# Side-chain changes in a nanobody against an L7Ae-family ribosomal protein

The target is a ribosomal protein of the L7Ae/L30e/S12e/Gadd45 family from Eubacteriales.

Target sequence: MNFLSTLGLCRKSGRLIHGFDPVCEELKNPKSKIAGVILASDVSEKTQKEMRFFCDKYSALLSQCDCTMDEIKSVLGKRTGVLAVLDEGLYASLTGEHKGK

Starting nanobody sequence: QVQLQESGGGLVQPGGSLRLSCAASGFTISGDGMSWVRQAPGEGREWVSSIGPWKDRTFYAKSVKGRFTIARDNVKNTLYLLMDSLKSDDTAVYYCAKGATQIISLLDSWGQGTQVTVSS

In silico complex, binder last:
Amino acid sequence: MNFLSTLGLCRKSGRLIHGFDPVCEELKNPKSKIAGVILASDVSEKTQKEMRFFCDKYSALLSQCDCTMDEIKSVLGKRTGVLAVLDEGLYASLTGEHKGK
Amino acid sequence: QVQLQESGGGLVQPGGSLRLSCAASGFTISGDGMSWVRQAPGEGREWVSSIGPWKDRTFYAKSVKGRFTIARDNVKNTLYLLMDSLKSDDTAVYYCAKGATQIISLLDSWGQGTQVTVSS
């Protein structure tokens, strides 16, 4: 199952929050079940650094996918660069093994 | 001054175990996310594992989950990577870095690395 199909499953199952402000709001919740945050491939450097700050502060893992905001829009109906996943298994599936280059 | 120093690497046979250490100075590791990243010869850097601040939430790459354990000793201000069931594909230089993120460019305060070699 590819990234976009799994992302659709996250949304359908109620395990996805998307958008910069909604994700930051949920990160502040001390009972938050965010397993981690995923950034679209084409978010700005400013967005990357701001999300690193929030994820560090509220103890969430931060990763980045290969999909652009437009590709994410094809699944979610809204263009967004910030995704929070509310399940550790689904987050692991979305982020996969990464061999960096 | 923030500094990280890795140690504990070496030569080991497949199926063997190693414990890597990352001694931190200039900051308290309990208050920060921390990561292990590795780089095999001729490859880019690969995220291995992270531990979150204060709650010790742990995260692992699929390639190491079930075999590696990240841990933190707040008294010694030291991060560990316990590696079991080692495979030749685990051969790499292992680095610790500050940050709980898979995004390599956002990690900072990198150590110098410690070599792990898994060969028959």

All structures and binding effects are computed rather than measured, and may be mistaken.

## G52A

Carrying G52A, the binder forms a predicted interaction with the target that roughly matches that of the starting design, which remains the running best. In CDR2, alanine rests against target Ser59, which glycine only grazes, but binder Pro53 loses its backbone hydrogen bond to that serine. The two effects may cancel.

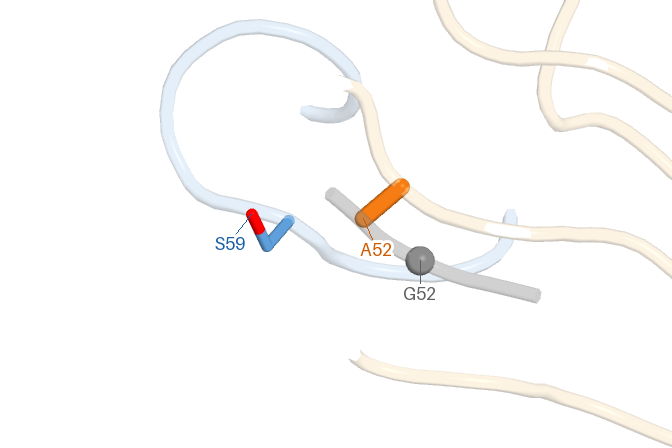
G52A beside target Ser59, with the old side chain in gray, the new one in orange and target residues in blue. These views use one predicted model apiece and draw its polar contacts as dashes; the description keeps to bonds found in a majority of the models.

## L106R

Once L106R is introduced, the predicted interaction weakens sharply. Leu106 in CDR3 lies against target Gln48 and makes a backbone hydrogen bond to target Arg52. The mutant cannot be placed reliably, so repulsion between the two arginines is only a possible explanation.

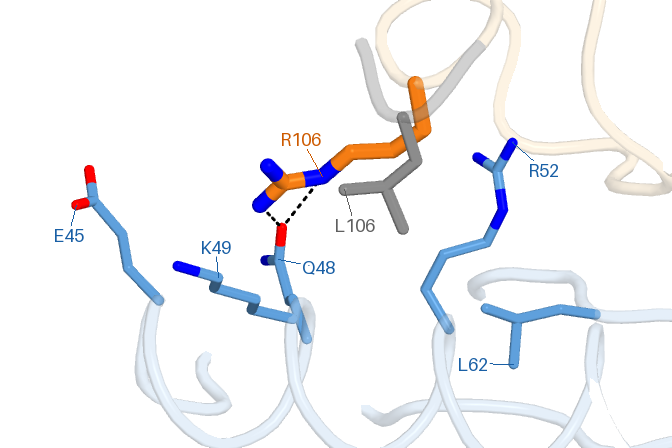
L106R with target Gln48, Lys49 and Arg52.

## G33A

When introduced into this binder, G33A improves predicted binding, and the mutant becomes the running best. Gly33 in CDR1 has no lasting contact, whereas alanine meets target Asp56, perhaps filling a small gap. Among other shifts, binder Ala100 gains a backbone hydrogen bond to that aspartate, while binder Arg57 loses its salt bridge to target Glu88.

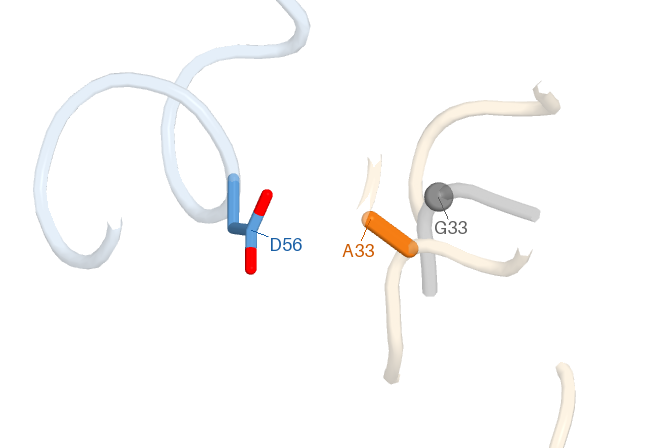
G33A beside target Asp56.

## P53T and A100H

The P53T/A100H variant shows much poorer predicted binding. In CDR2, threonine gives up proline's packing against target Asp56 and Ser59. In CDR3, histidine adds contacts with target Ala60 and Leu61 but lacks alanine's backbone hydrogen bond to target Asp56. Either change could be responsible.

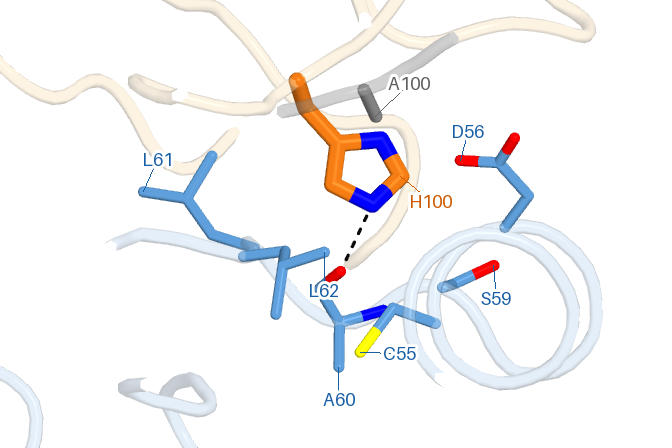
A100H with target Asp56, Ala60 and Leu61.

## Q102M

Carrying Q102M, the binder is predicted to form a stronger interaction than the running best, and the change is kept. This CDR3 position retains its backbone pairing with target Leu62 and its packing against target Leu61 and Ser63. Methionine also reaches target Thr95, suggesting that a flexible, nonpolar chain fits well between strand and helix.

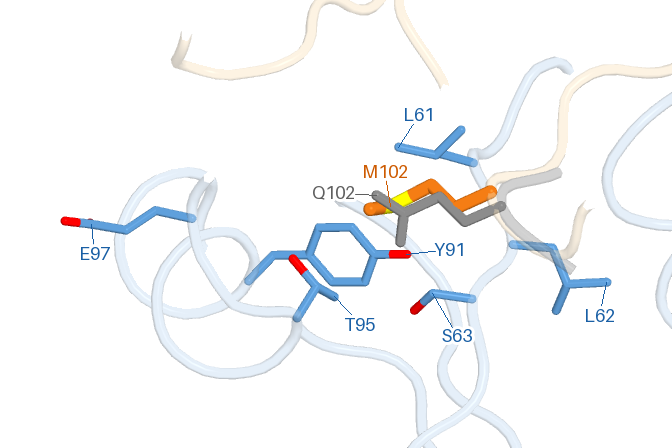
Q102M with target Leu61, Leu62, Ser63 and Thr95.

## D56R and T101Q

Once D56R and T101Q are introduced, the modelled interaction weakens greatly. In the running best, binder Asp56 in CDR2 hydrogen-bonds to target Ser59, and Thr101 in CDR3 to the backbone of target Leu62. The mutant has no dependable binding geometry, and the two effects cannot be separated.

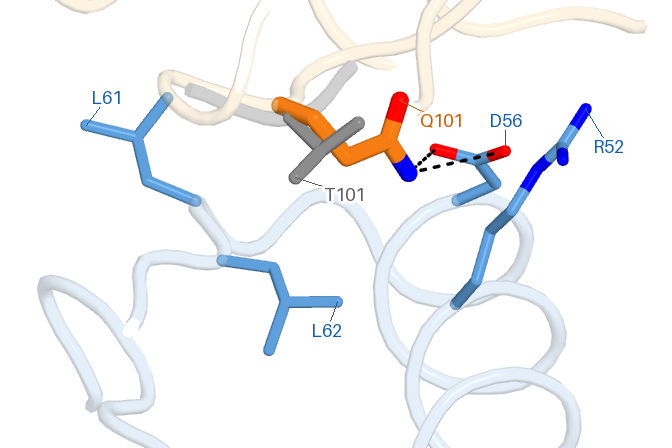
T101Q with target Arg52, Asp56 and Leu62.

## D56G and A100L

When introduced together, D56G and A100L greatly improve predicted binding, and both are carried forward. Binder Gly56 gives up the hydrogen bond to target Ser59. Binder Leu100 keeps the backbone bond to target Asp56 and now covers that residue, Ser59, Ala60 and Leu61, while binder Arg57 regains its salt bridge. Burial of the leucine plausibly helps, although neither change is tested alone.

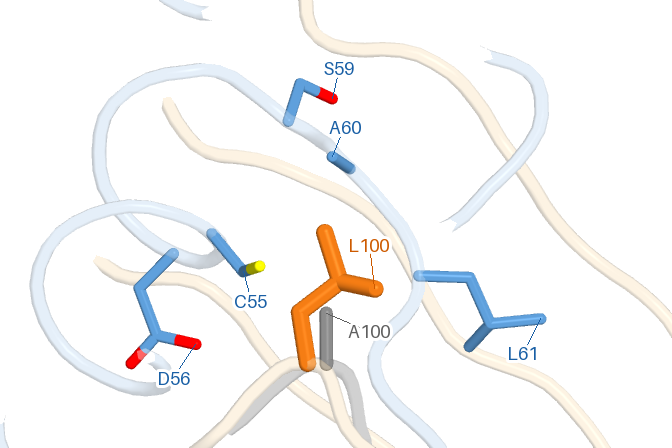
A100L with target Asp56, Ser59, Ala60 and Leu61.

## T101R

The T101R variant shows far poorer predicted binding. Arginine forms a salt bridge with target Asp56, but it sits near the positive charge of target Arg52 and loses threonine's hydrogen bond to the target Leu62 backbone. The new ion pair apparently cannot repay these costs.

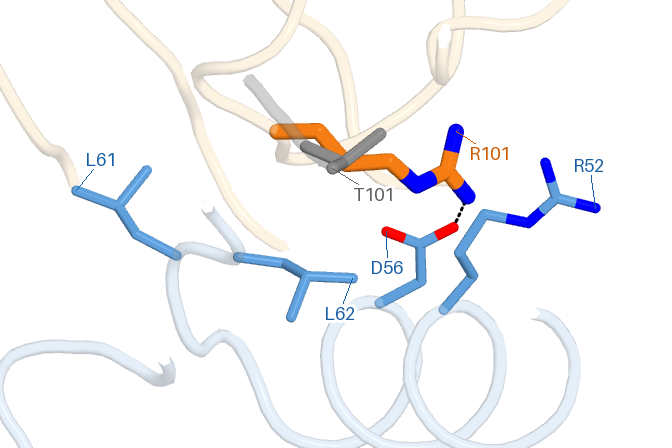
T101R with target Arg52, Asp56 and Leu62.

## I103R

Carrying I103R, the binder forms a much weaker predicted interaction than the running best. Ile103 in CDR3 lies along target Leu62, Ser63 and Gln64. Arginine leaves the first two and hydrogen-bonds to target Gln64 and the backbone of target Lys101. Nonpolar coverage of this strand seems more valuable than polar bonds that must compete with water.

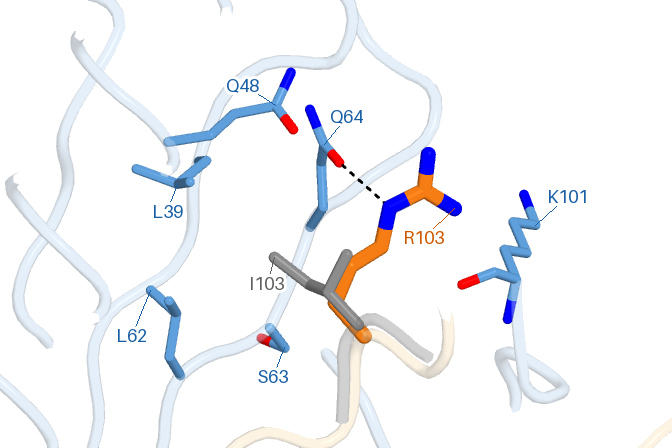
I103R with target Leu62, Ser63, Gln64 and Lys101.

## F59M

Once F59M is introduced, the computed interaction weakens. Both side chains at this CDR2 position touch target Ser59, Ala60 and Leu61, although binder Leu100 loses contact with that alanine. The contacts explain little, but a rigid ring may support this patch better than a flexible chain.

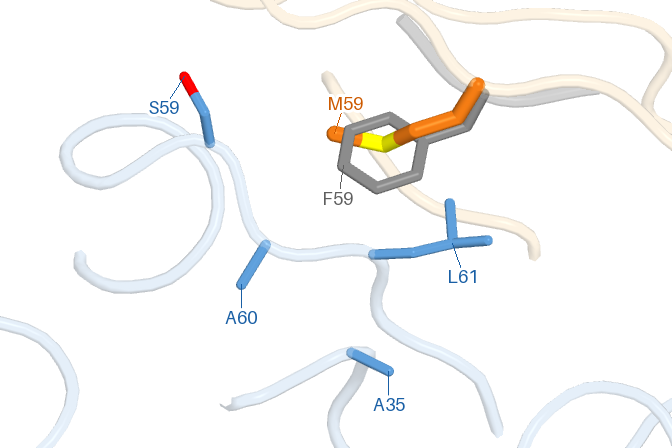
F59M with target Ser59, Ala60 and Leu61.

## M102E

When introduced into this binder, M102E impairs predicted binding. Glutamate preserves the strand contacts but misses target His98, which methionine touches in the running best, and binder Arg57 loses its salt bridge. Placing a carboxylate against target Leu61 may also carry a cost in shedding water.

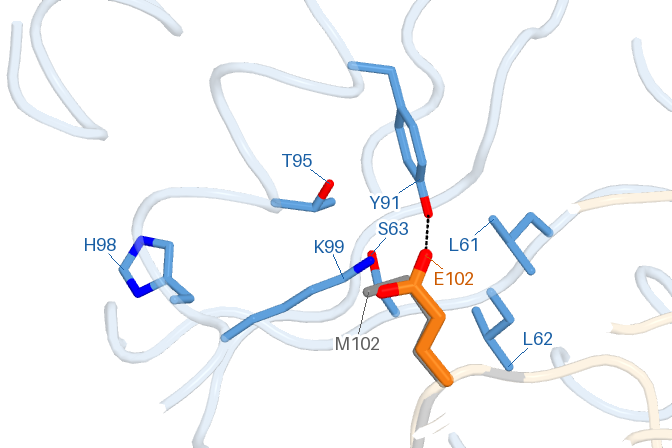
M102E with target Leu61, Ser63 and His98.

## P53L and T101F

The P53L/T101F variant shows much poorer predicted binding and no trustworthy pose. Larger side chains replace both binder Pro53, which rests on target Asp56, and binder Thr101, which bonds to target Leu62. Crowding or loss of the threonine hydroxyl could be the cause.

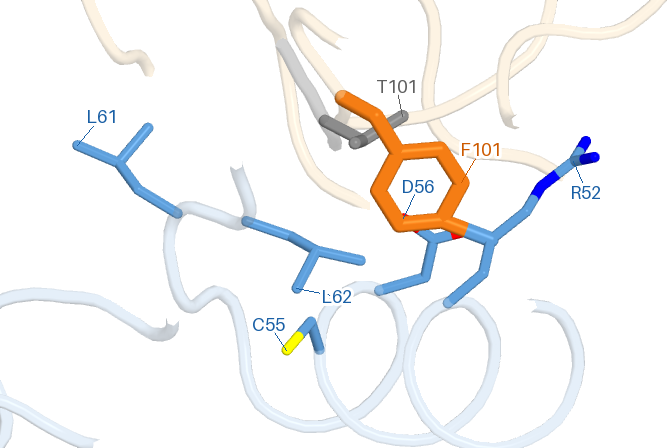
T101F with target Arg52, Asp56 and Leu62.

## M102R

Carrying M102R, the binder forms a predicted interaction about equal to that of the running best, so methionine stays. Arginine keeps the backbone pairing and trades packing on target Ser63 and His98 for hydrogen bonds to target Thr95 and the Gly96 backbone. The position seems to accept different chemistries that reach this part of the target.

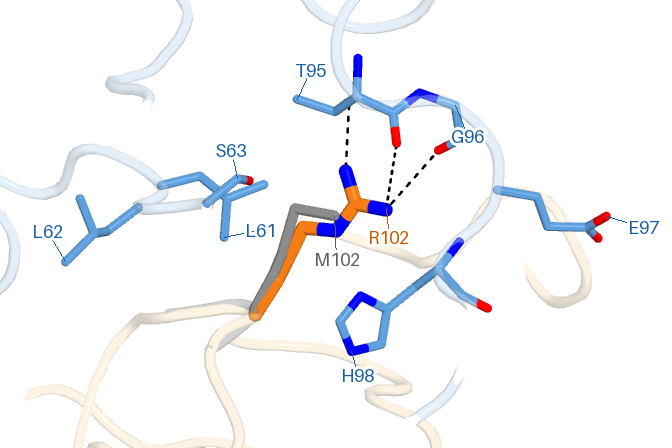
M102R with target Leu61, Thr95 and Gly96.

## A33H

Once A33H is introduced, the predicted interaction weakens severely, and the binder's placement becomes uncertain. Since alanine outperforms glycine here, the space beside target Asp56 may admit a methyl group but not an imidazole ring.

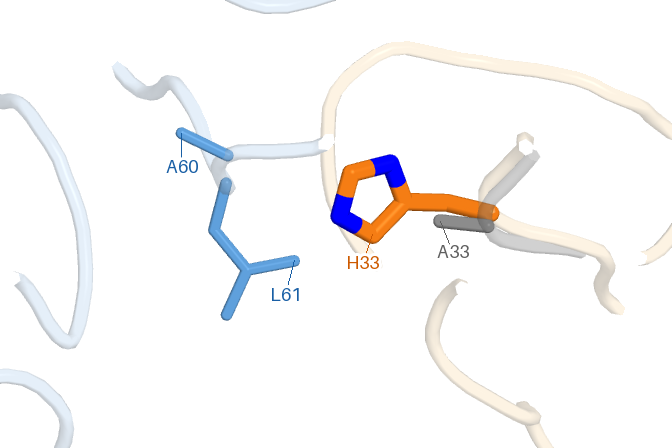
A33H with target Ala60 and Leu61, the old binder superimposed on the new pose.

## P53D and M102L

When introduced together, P53D and M102L strongly impair predicted binding. Binder Asp53 exchanges packing on target Asp56 for a backbone hydrogen bond to target Ser59. Binder Leu102 stays paired with the strand but loses target Leu61 and His98. Repulsion between the aspartates and leucine's shorter reach are both plausible causes.

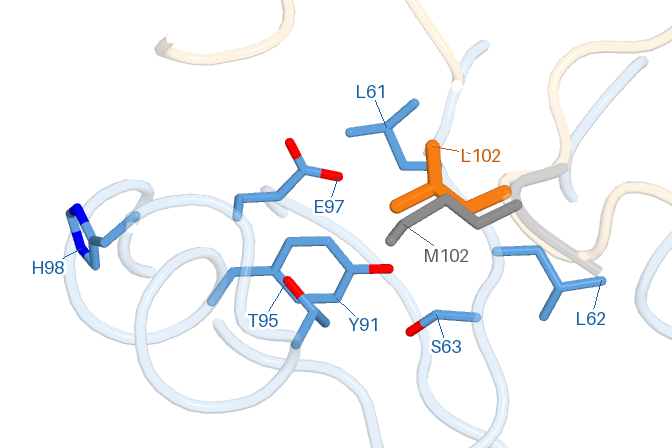
M102L with target Leu61, Leu62, Ser63 and His98.

## G52Q

The G52Q variant shows far poorer computed binding. Unlike glycine, glutamine hydrogen-bonds to the backbone of target Ser59. However, binder Ala33 and Pro53 both leave target Asp56, and binder Arg57 loses its bond to target Ile34. As alanine is tolerated in the starting design, the larger residue probably displaces its neighbours.

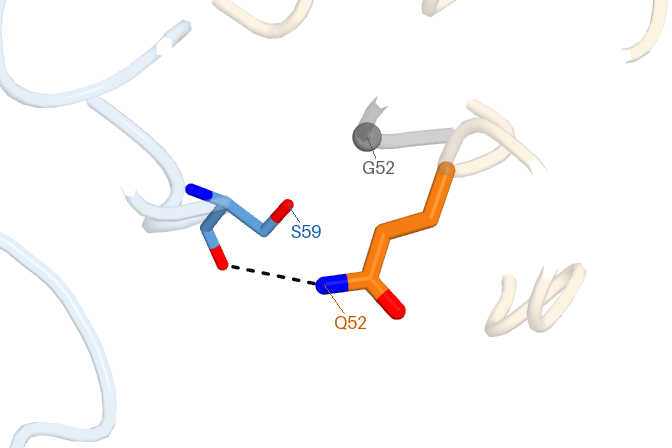
G52Q beside target Ser59.

## L107Q

Carrying L107Q, the binder is expected to interact far more weakly than the running best. Leu107 in CDR3 only brushes target Arg52, and glutamine makes no stable contact, so direct contacts hardly explain the result. Binder Pro53 and Phe59 each lose some packing, which hints at an indirect role in positioning the loops.

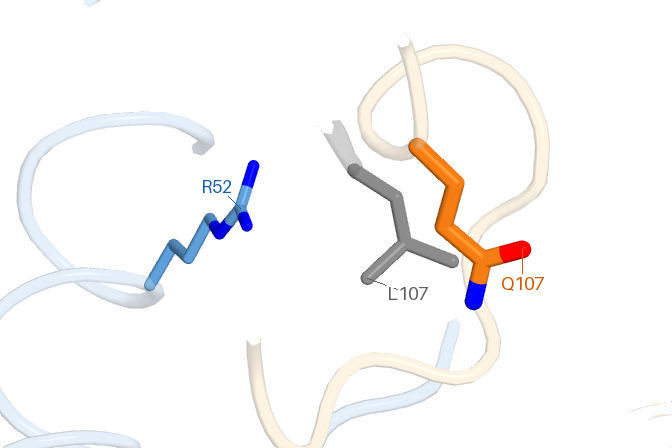
L107Q near target Arg52.

## F59I

Once F59I is introduced, the modelled interaction weakens. Isoleucine touches only target Leu61, whereas phenylalanine also spans Ser59 and Ala60. As with F59M, binder Leu100 loses target Ala60, again suggesting that the aromatic ring helps organize this patch.

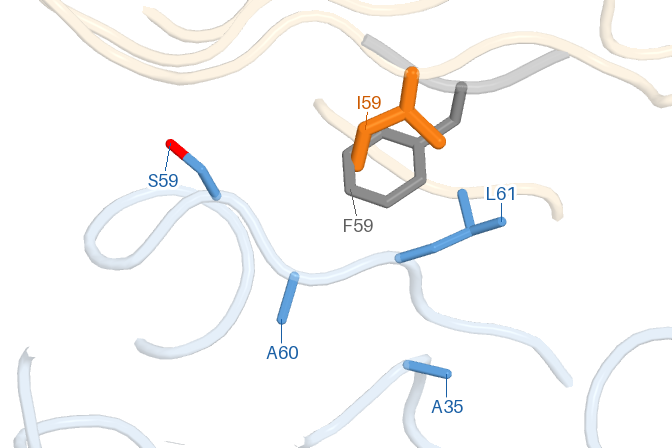
F59I with target Ser59, Ala60 and Leu61.

## T101I

When introduced into this binder, T101I greatly impairs predicted binding. Isoleucine is branched like threonine but has no hydroxyl, and it leans on target Arg52, losing both the hydrogen bond and the packing with target Leu62. Together with T101R, this points to the importance of that bond.

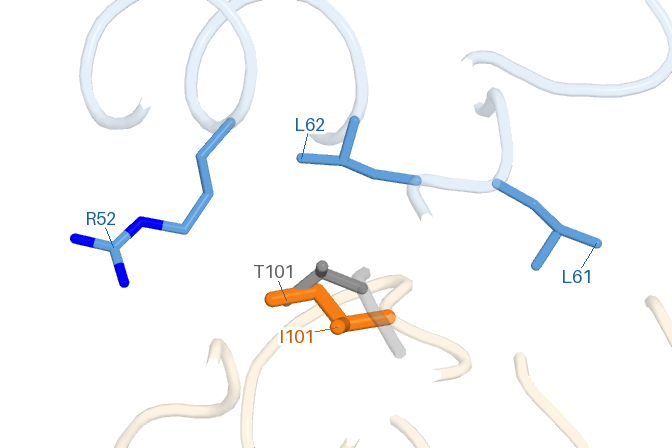
T101I with target Arg52 and Leu62.

## The design with G33A, D56G, A100L and Q102M

The best design overall carries G33A, D56G, A100L and Q102M. It is predicted to bind far better than the starting nanobody, and its interface is modelled with confidence.

Final sequence: QVQLQESGGGLVQPGGSLRLSCAASGFTISGDAMSWVRQAPGEGREWVSSIGPWKGRTFYAKSVKGRFTIARDNVKNTLYLLMDSLKSDDTAVYYCAKGLTMIISLLDSWGQGTQVTVSS

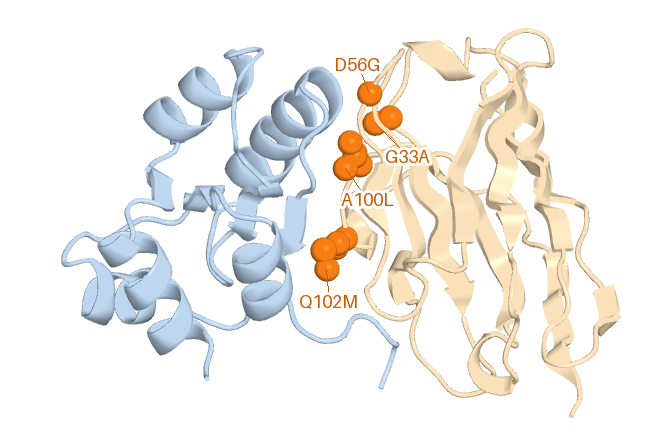
The final complex, with the target in pale blue, the binder in pale orange and side chains that differ from the start as orange spheres.

The predictions favor a CDR3 that follows the target from Leu61 to Gln64. On the binder, this means threonine at 101 to bond with the target backbone, a long side chain such as methionine or arginine at 102, and nonpolar isoleucine at 103. Beside target Asp56 and Ser59 to Leu61, they favor close packing from binder Ala33, Pro53, aromatic Phe59 and Leu100, the last tested only alongside Gly56.

Around this core, the favored design keeps binder Leu106 and Asp108 against target Arg52, a salt bridge from binder Arg57 to target Glu88, and framework Trp47 and Glu46 against target Leu61 and Lys99, respectively. The predictions argue against bulky residues at binder positions 33 and 52, arginine at 101, 103 or 106, glutamate at 102 and glutamine at 107. Above all, they caution against gaining a polar contact at the expense of established packing or the hydrogen bond from binder Thr101 to target Leu62.